# Mutating a minibinder against a CinA C-terminal domain-containing protein

The target is a CinA C-terminal domain-containing protein from Pseudomonadota.

Target sequence, possibly a single domain: MPDLAFVPGDGNPVTPLERRVIATLAGQGLTVATAESCTAGLIAARLAEVPGSSRVLDRGWIVYANQGKCDELGVSPRVLEQHGAVSRAVVEAMALGALHKSRVDRAVAVTGIAGPGGGAPGKPVGTVWLAVAEEPSPVRCFKLQLSGQRNANRWIASQWGLRLLLDPQGAGSVGP

Starting binder sequence: MLHFEVLERYGPFDTFDEADAFDKKLYEEKKGDPEVKALLVFKDPVRDPEGKAYVQALRIYYE

Here is the predicted structure of the unmutated complex.
């Protein structure tokens, strides 16, 4: 499992995926927003390392606490009470909230349990929900169950967030 | 760069919730397997435009 000690940034801060996201979306004239809980801004920060990213990345929210999800993105307190923050319903609401409040073309949301603590039955450490919203298409949701340590889980979650921004329809199809 | 490789694919499942239920059982089987770094639950509109869901066990490696 990759460790954040191997994250490029000490002289080679941009990876091919970030460059591809910015180039592709700028070429399509699309803008994006991010709504991040467990990744805490890592998706936005990775995009921002690419020169020209301001043409694509409009804004991001770091909504680490539940109240922030409600206040900033309009997530229902009832949905949070019923399903918990790490859930399909909440990640969908986060993505839709970000899309509507920023009026960008595409928004990605991530919430999860990076560890080492915070797991529960049915939601062990490493559970991450992602959603990508781009109207008029229905919101697309993905669940990852990751097995790494805290910062590896956060990095991999951000990688998947970037994949969803690049290709919301095809990002879940790995392999044949 | 991070790479994802499908070790196993399960499905189709009629709904996301059925795939998620399967994923929870699969987690208990796979959590001790060092080759399985992730499980992914998703719908696959490319393979199944009618909305079937799948679970994949993934290897993750960095190059």
């Amino acid at each position: 499992m990759p460790d954040l000690a191997f994250v490029p940034g000490d002289g080679n801060p941009v990876t091919p995926l970030e460059r591809r996201v910015i180039a592709t979306l700028a070429g399509q004239g699309l803008t994006v927003a991010t709504a991040e809980s467990c990744t805490a801004g890592l998706i936005a920060a990775r995009l921002a390392e690419v020169p020209g990213s301001s043409r694509v990345l409009d804004r991001g929210w770091i909504v680490y606490a539940n109240q922030g999800k409600c206040d900033e993105l309009g997530v229902s307190p009832r949905v949070l009470e019923q399903h918990g923050a790490v859930s399909r319903a909440v990640v969908e609401a986060m993505a839709l909230g970000a899309l509507h409040k920023s009026r960008v073309d595409r928004a990605v949301a991530v919430t999860g349990i990076a560890g080492p603590g915070g797991g529960a039955p049915g939601k062990p450490v490493g559970t991450v929900w992602l959603a990508v919203a781009e109207e008029p298409s229905p919101v697309r949701c993905f669940k990852l169950q990751l097995s790494g340590q805290r910062n590896a889980n956060r990095w991999i979650a951000s990688q998947w967030g970037l994949r969803l921004l690049l290709d919301p329809q095809g990002a879940g199809s790995v392999g044949p | 760069m991070l790479h994802f490789e499908v070790l196993e694919r399960y499905g189709p499942f009629d709904t996301f919730d059925e795939a998620d239920a399967f994923d929870k059982k699969l987690y208990e089987e796979k959590k001790g397997d060092p080759e399985v770094k992730a499980l992914l639950v998703f719908k696959d509109p490319v393979r199944d435009p009618e909305g079937k869901a799948y679970v994949q066990a993934l290897r993750i490696y960095y190059e």

All structures and binding changes described here are computed predictions, not laboratory measurements.

## 1. K24D

The starting binder is the first baseline, the design a candidate must beat. K24D, in its first helix, is predicted to leave the stability of the complex about the same.

Binder Lys24 rests against target Gly122, whereas Asp24 forms a salt bridge with target Lys143. Binder Asp20 and Asp23 already pair with that lysine, so a third carboxylate may have little to add. The mutation is not kept.

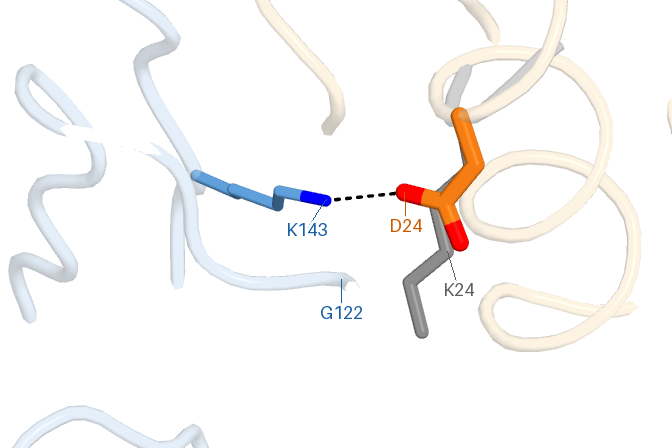
K24D beside target Gly122 and Lys143, with the old side chain in gray, the new one in orange and target residues in blue. Dashes in these pictures mark polar contacts in a single prediction; the discussion ignores those that don't recur across predictions.

## 2. K43N

Placing K43N in the binder's second strand makes no appreciable difference to predicted stability.

Both lysine and asparagine make a backbone hydrogen bond to target Arg140, an interaction that needs no particular binder side chain. The salt bridge from binder Asp17 to target Arg88 and the hydrogen bond from binder Asp44 to target Ser173 disappear, suggesting that neither is essential. The baseline stands.

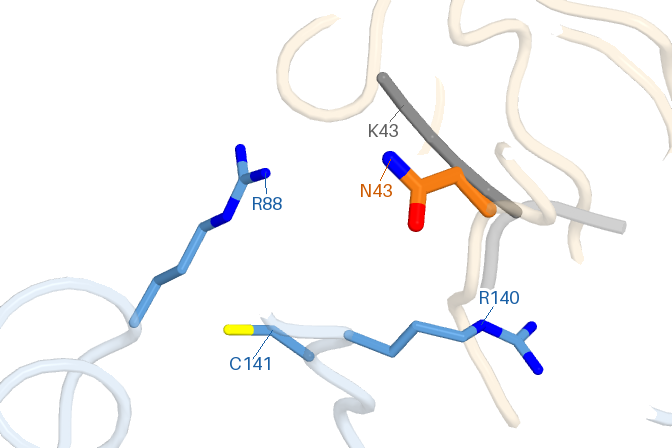
K43N with target Arg88, Arg140 and Cys141.

## 3. D20S

D20S, in the first helix, is predicted to destabilize the complex.

Binder Asp20 forms a salt bridge with target Lys143, but the shorter, neutral serine only grazes that residue. Losing the charge pair is the likely cost, and a new hydrogen bond from binder Gln56 to the backbone of target Val174 does not make up for it. Asp20 stays.

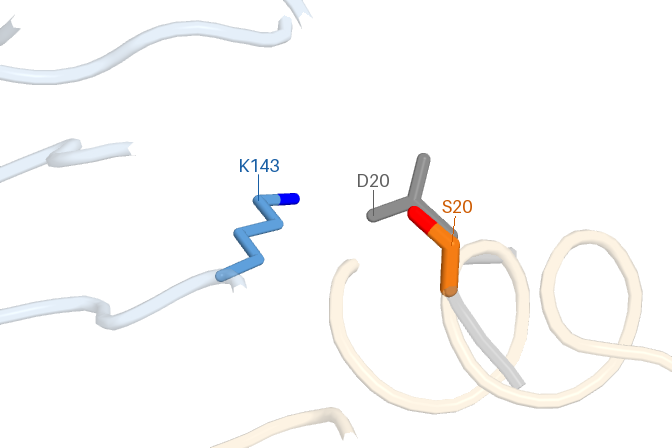
D20S next to target Lys143.

## 4. D20A

At the same helix position, D20A is predicted to destabilize the complex severely.

This candidate has no reliably predicted binding arrangement, so its contacts cannot be interpreted. Alanine's methyl group offers target Lys143 neither a charge nor a hydrogen bond, which may be why it fares even worse than serine. The baseline is unchanged.

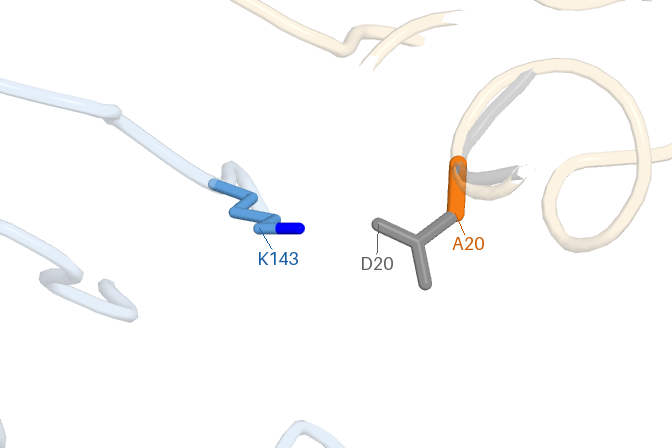
D20A laid onto the baseline's pose, with target Lys143.

## 5. L58A

The next candidate carries L58A in the third strand, and the prediction is a large destabilization.

Binder Leu58 lies against target Val174, in a loop near the target's C-terminus. Alanine makes no consistent contact with the target, and binder Phe4 also loses touch with target Gln159. The leucine's nonpolar bulk probably both covers the valine and supports neighboring packing. Leu58 is retained.

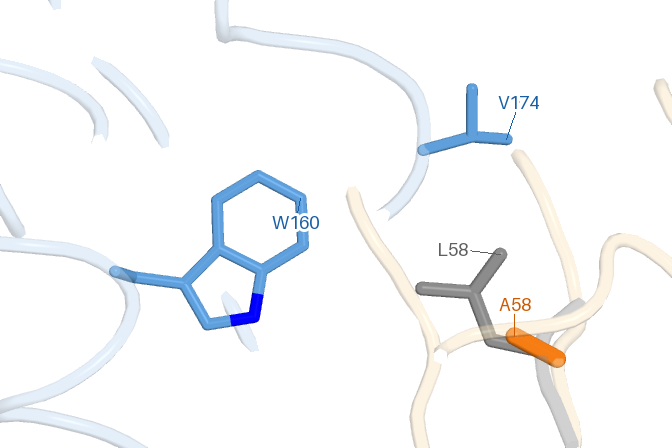
L58A with target Trp160 and Val174.

## 6. K43A

With K43A in the second strand, the complex is predicted to be about as stable as before.

The backbone hydrogen bond to target Arg140 survives even with only a methyl side chain. Together with K43N, this suggests that the binder's lysine side chain contributes little overall, and that simply removing its positive charge gains nothing. The mutation is set aside.

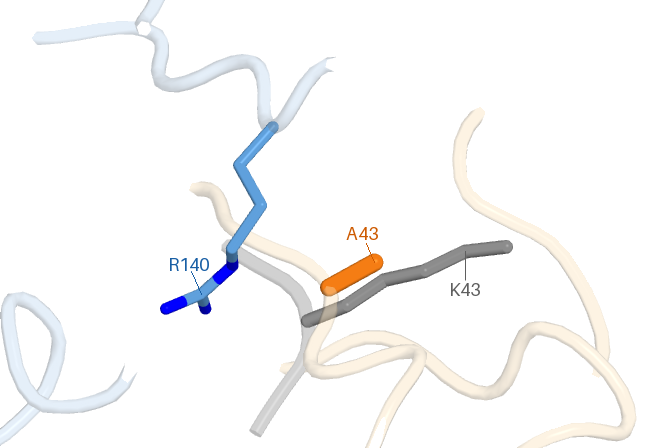
K43A beside target Arg140.

## 7. D44L

D44L, in the loop after the second strand, is predicted to destabilize the complex strongly.

Binder Asp44 hydrogen-bonds to target Ser173, while Leu44 merely brushes target Arg140 and Gln169. Binder Val46 also replaces Pro45 against Arg140. Earlier candidates lose the Ser173 bond without penalty, so a likelier cause is a rearranged loop or a hydrophobic side chain left poorly buried. The baseline keeps Asp44.

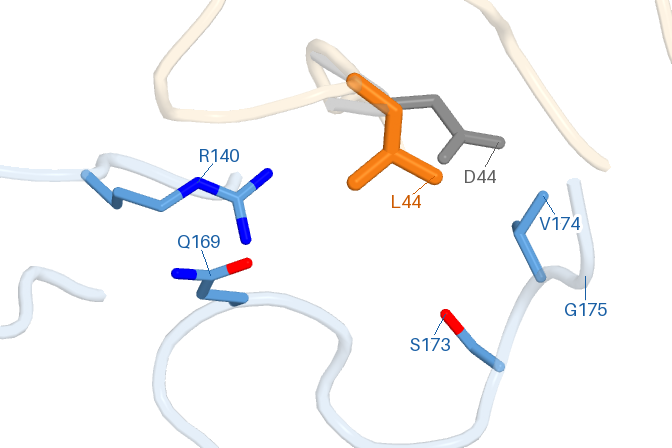
D44L among target Arg140, Gln169, Ser173, Val174 and Gly175.

## 8. F16E

Introducing F16E into the first helix is predicted to make the complex far less stable.

The ring of binder Phe16 sits against target Arg88, Trp129 and Cys141. Glutamate keeps only Arg88, forming a salt bridge with it while binder Asp17 loses its own. One charge pair thus replaces another, and the lost aromatic packing plausibly accounts for the damage. Phe16 remains.

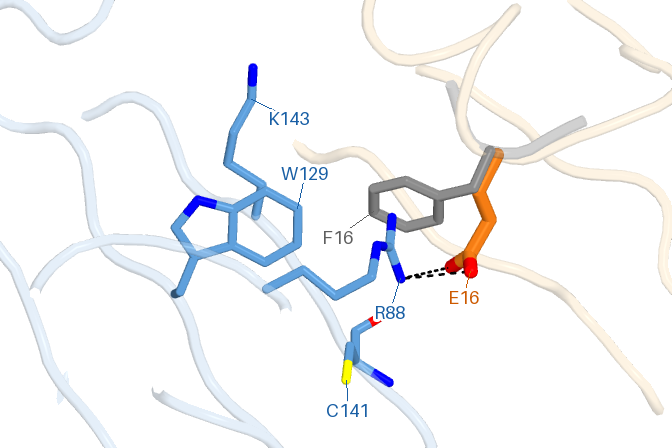
F16E with target Arg88, Trp129, Cys141 and Lys143.

## 9. Y27N

Y27N, farther along the first helix, is predicted to be roughly neutral for the complex.

Binder Tyr27 contacts target Pro124 and Gln145, and the smaller asparagine reaches only Gln145. The aromatic ring and its contact with the proline therefore appear dispensable. With no gain, the baseline keeps its tyrosine.

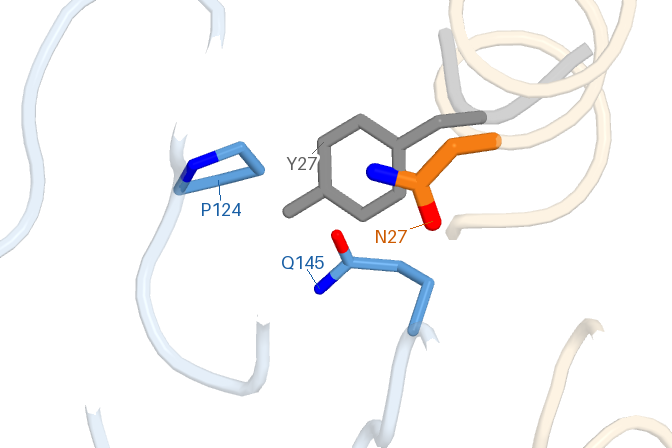
Y27N near target Pro124 and Gln145.

## 10. L2S

In the first strand, L2S is predicted to destabilize the complex.

Binder Leu2 nestles against Ile156 and Gln159 on a target helix, whereas serine makes only glancing contact with target Trp155 and Gln159. Binder Met1 gains a contact with target Phe6, and binder Tyr62 with Ile156, but these apparently cannot replace the leucine's nonpolar cover. The candidate is dropped.

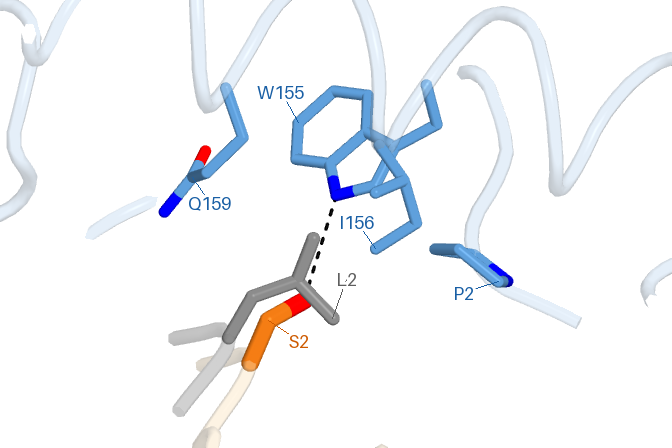
L2S with target Pro2, Trp155, Ile156 and Gln159.

## 11. D20H

D20H puts histidine into the first helix and is predicted to destabilize the complex greatly.

As with alanine, the binder cannot be placed with confidence, so no new contacts explain the result. All three replacements of binder Asp20 remove a negative charge and all do worse, which points to its salt bridge with target Lys143 as important. Asp20 again stays.

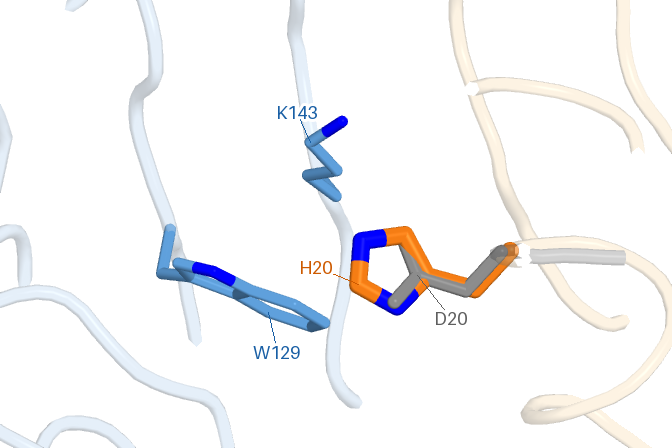
D20H with target Trp129 and Lys143.

## 12. K43E

K43E reverses a charge in the second strand and is predicted to stabilize the complex.

Binder Glu43 keeps the backbone hydrogen bond to target Arg140 and gains a salt bridge with target Arg88, which no longer pairs with binder Asp17. Target Ser173 also trades its hydrogen bond with binder Asp44 for contact with binder Phe42. Since asparagine and alanine bring no benefit here, the gain probably comes from placing a negative charge near the two arginines. This candidate becomes the baseline.

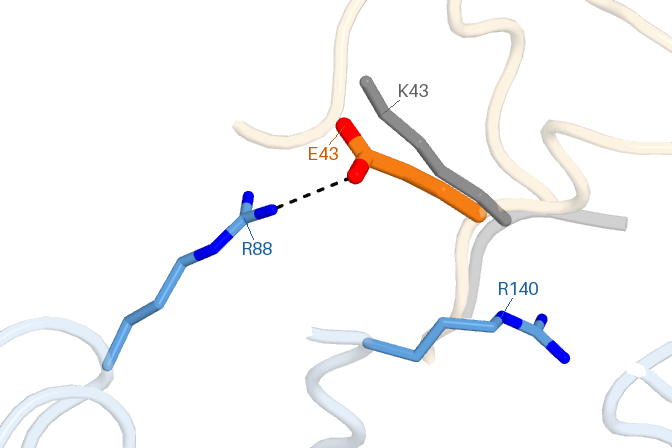
K43E with target Arg88 and Arg140.

## 13. F42S

Added to the K43E baseline, F42S at the adjacent strand position is predicted to stabilize the complex.

Binder Phe42 touches target Phe142, Gly172 and Ser173, while serine retains only Phe142. Binder Asp44 now meets Ser173 and binder Gln56 hydrogen-bonds to the backbone of Gly172, although binder Phe4 loses target Val174. Removing the bulky ring may let this target loop settle more comfortably against the binder. K43E/F42S is carried forward as the baseline.

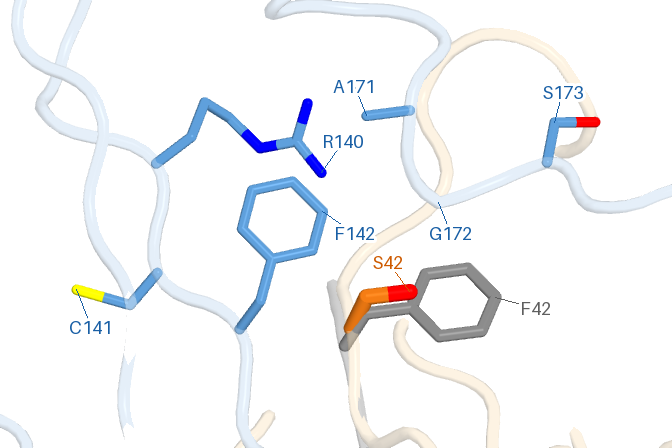
F42S among target Arg140, Cys141, Phe142, Ala171, Gly172 and Ser173.

## 14. L39I

L39I, also in the second strand, leaves predicted stability essentially unchanged.

Isoleucine preserves the hydrogen bond between the binder's backbone and that of target Gln145, but lacks leucine's packing against that residue. The main-chain pairing seems to matter more here than the exact shape of the side chain. Leu39 is kept.

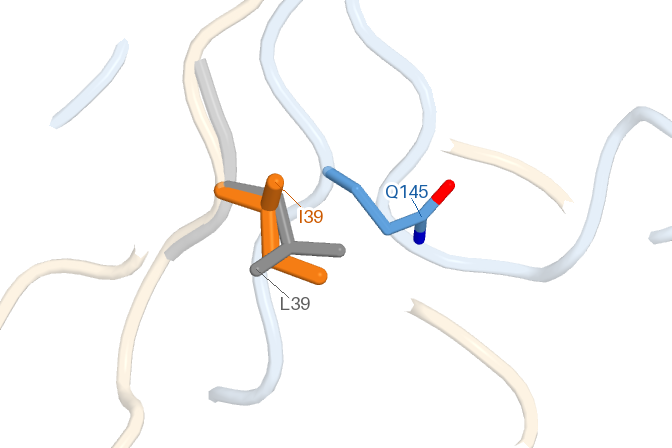
L39I beside target Gln145.

## 15. Y27E

For Y27E, in the first helix, the prediction is a sharp destabilization of the complex.

Binder Glu27 gives up target Pro124, still touches Gln145 and adds a salt bridge with Lys143. Elsewhere, despite some new contacts, binder Phe4, Arg9 and Leu39 lose interactions with target Arg163, Val174 and Gln145, respectively.

Asparagine is tolerated here on the earlier baseline, so the added charge is a likelier culprit than the missing ring. Another carboxylate near binder Asp20 and Asp23 may cause repulsion and shift the interface. The mutation is rejected.

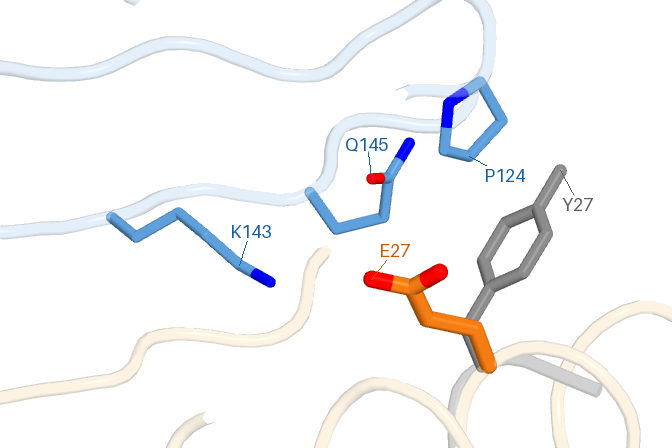
Y27E with target Pro124, Lys143 and Gln145.

## 16. K24R

K24R conserves a positive charge in the first helix and is predicted neither to stabilize nor to destabilize the complex appreciably.

In this baseline, binder Lys24 only skims target Gly122 and Lys143. Arginine brings its charge close to Lys143 with no evident penalty, so this position seems to tolerate either charge. Binder Phe16 gains contact with target Cys141, while binder Glu43 loses its bridge to target Arg88, a caution against crediting that bridge alone for the effect of K43E. The baseline holds.

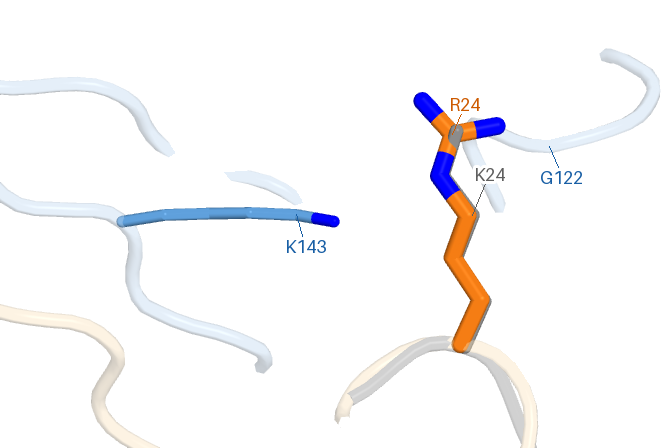
K24R near target Gly122 and Lys143.

## What the predictions favor

The best design is K43E/F42S, predicted to form a far more stable complex than the starting binder, with a confidently modelled interface.

Final binder sequence: MLHFEVLERYGPFDTFDEADAFDKKLYEEKKGDPEVKALLVSEDPVRDPEGKAYVQALRIYYE

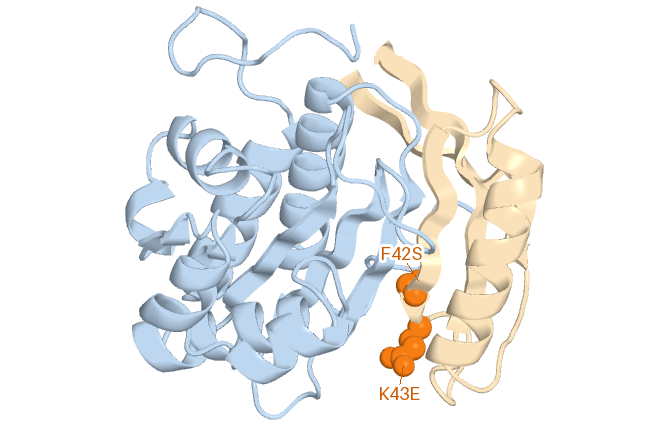
The whole final complex, with the target in pale blue, the binder in pale orange and the K43E/F42S side chains as orange spheres.

The predictions favor a binder strand that pairs with the target's, joining the backbones of binder Lys37, Leu39 and Val41 to those of target Ser147, Gln145 and Lys143. Along that binder strand, they prefer a small serine to phenylalanine at position 42, and an acidic side chain at position 43, near target Arg88 and Arg140.

Around the strand, they favor large nonpolar side chains: binder Leu2 against target Ile156, binder Phe16 against target Arg88 and Trp129, and binder Leu58 against target Trp160 and Val174. Binder Phe4, Leu40 and Ile60 also cover the target helix bearing Ile156 and Trp160, though no mutation tests them. Aspartate is preferred at binder position 20, paired with target Lys143, and over leucine at loop position 44. Binder positions 24 and 39 tolerate the replacements tried.

The predictions argue against stripping nonpolar bulk from binder positions 2, 16 and 58, neutralizing Asp20, or placing glutamate at position 27, where neutral tyrosine and asparagine both serve. A new salt bridge is not enough to recommend a mutation: F16E and Y27E each form one, yet both are predicted to destabilize the complex strongly.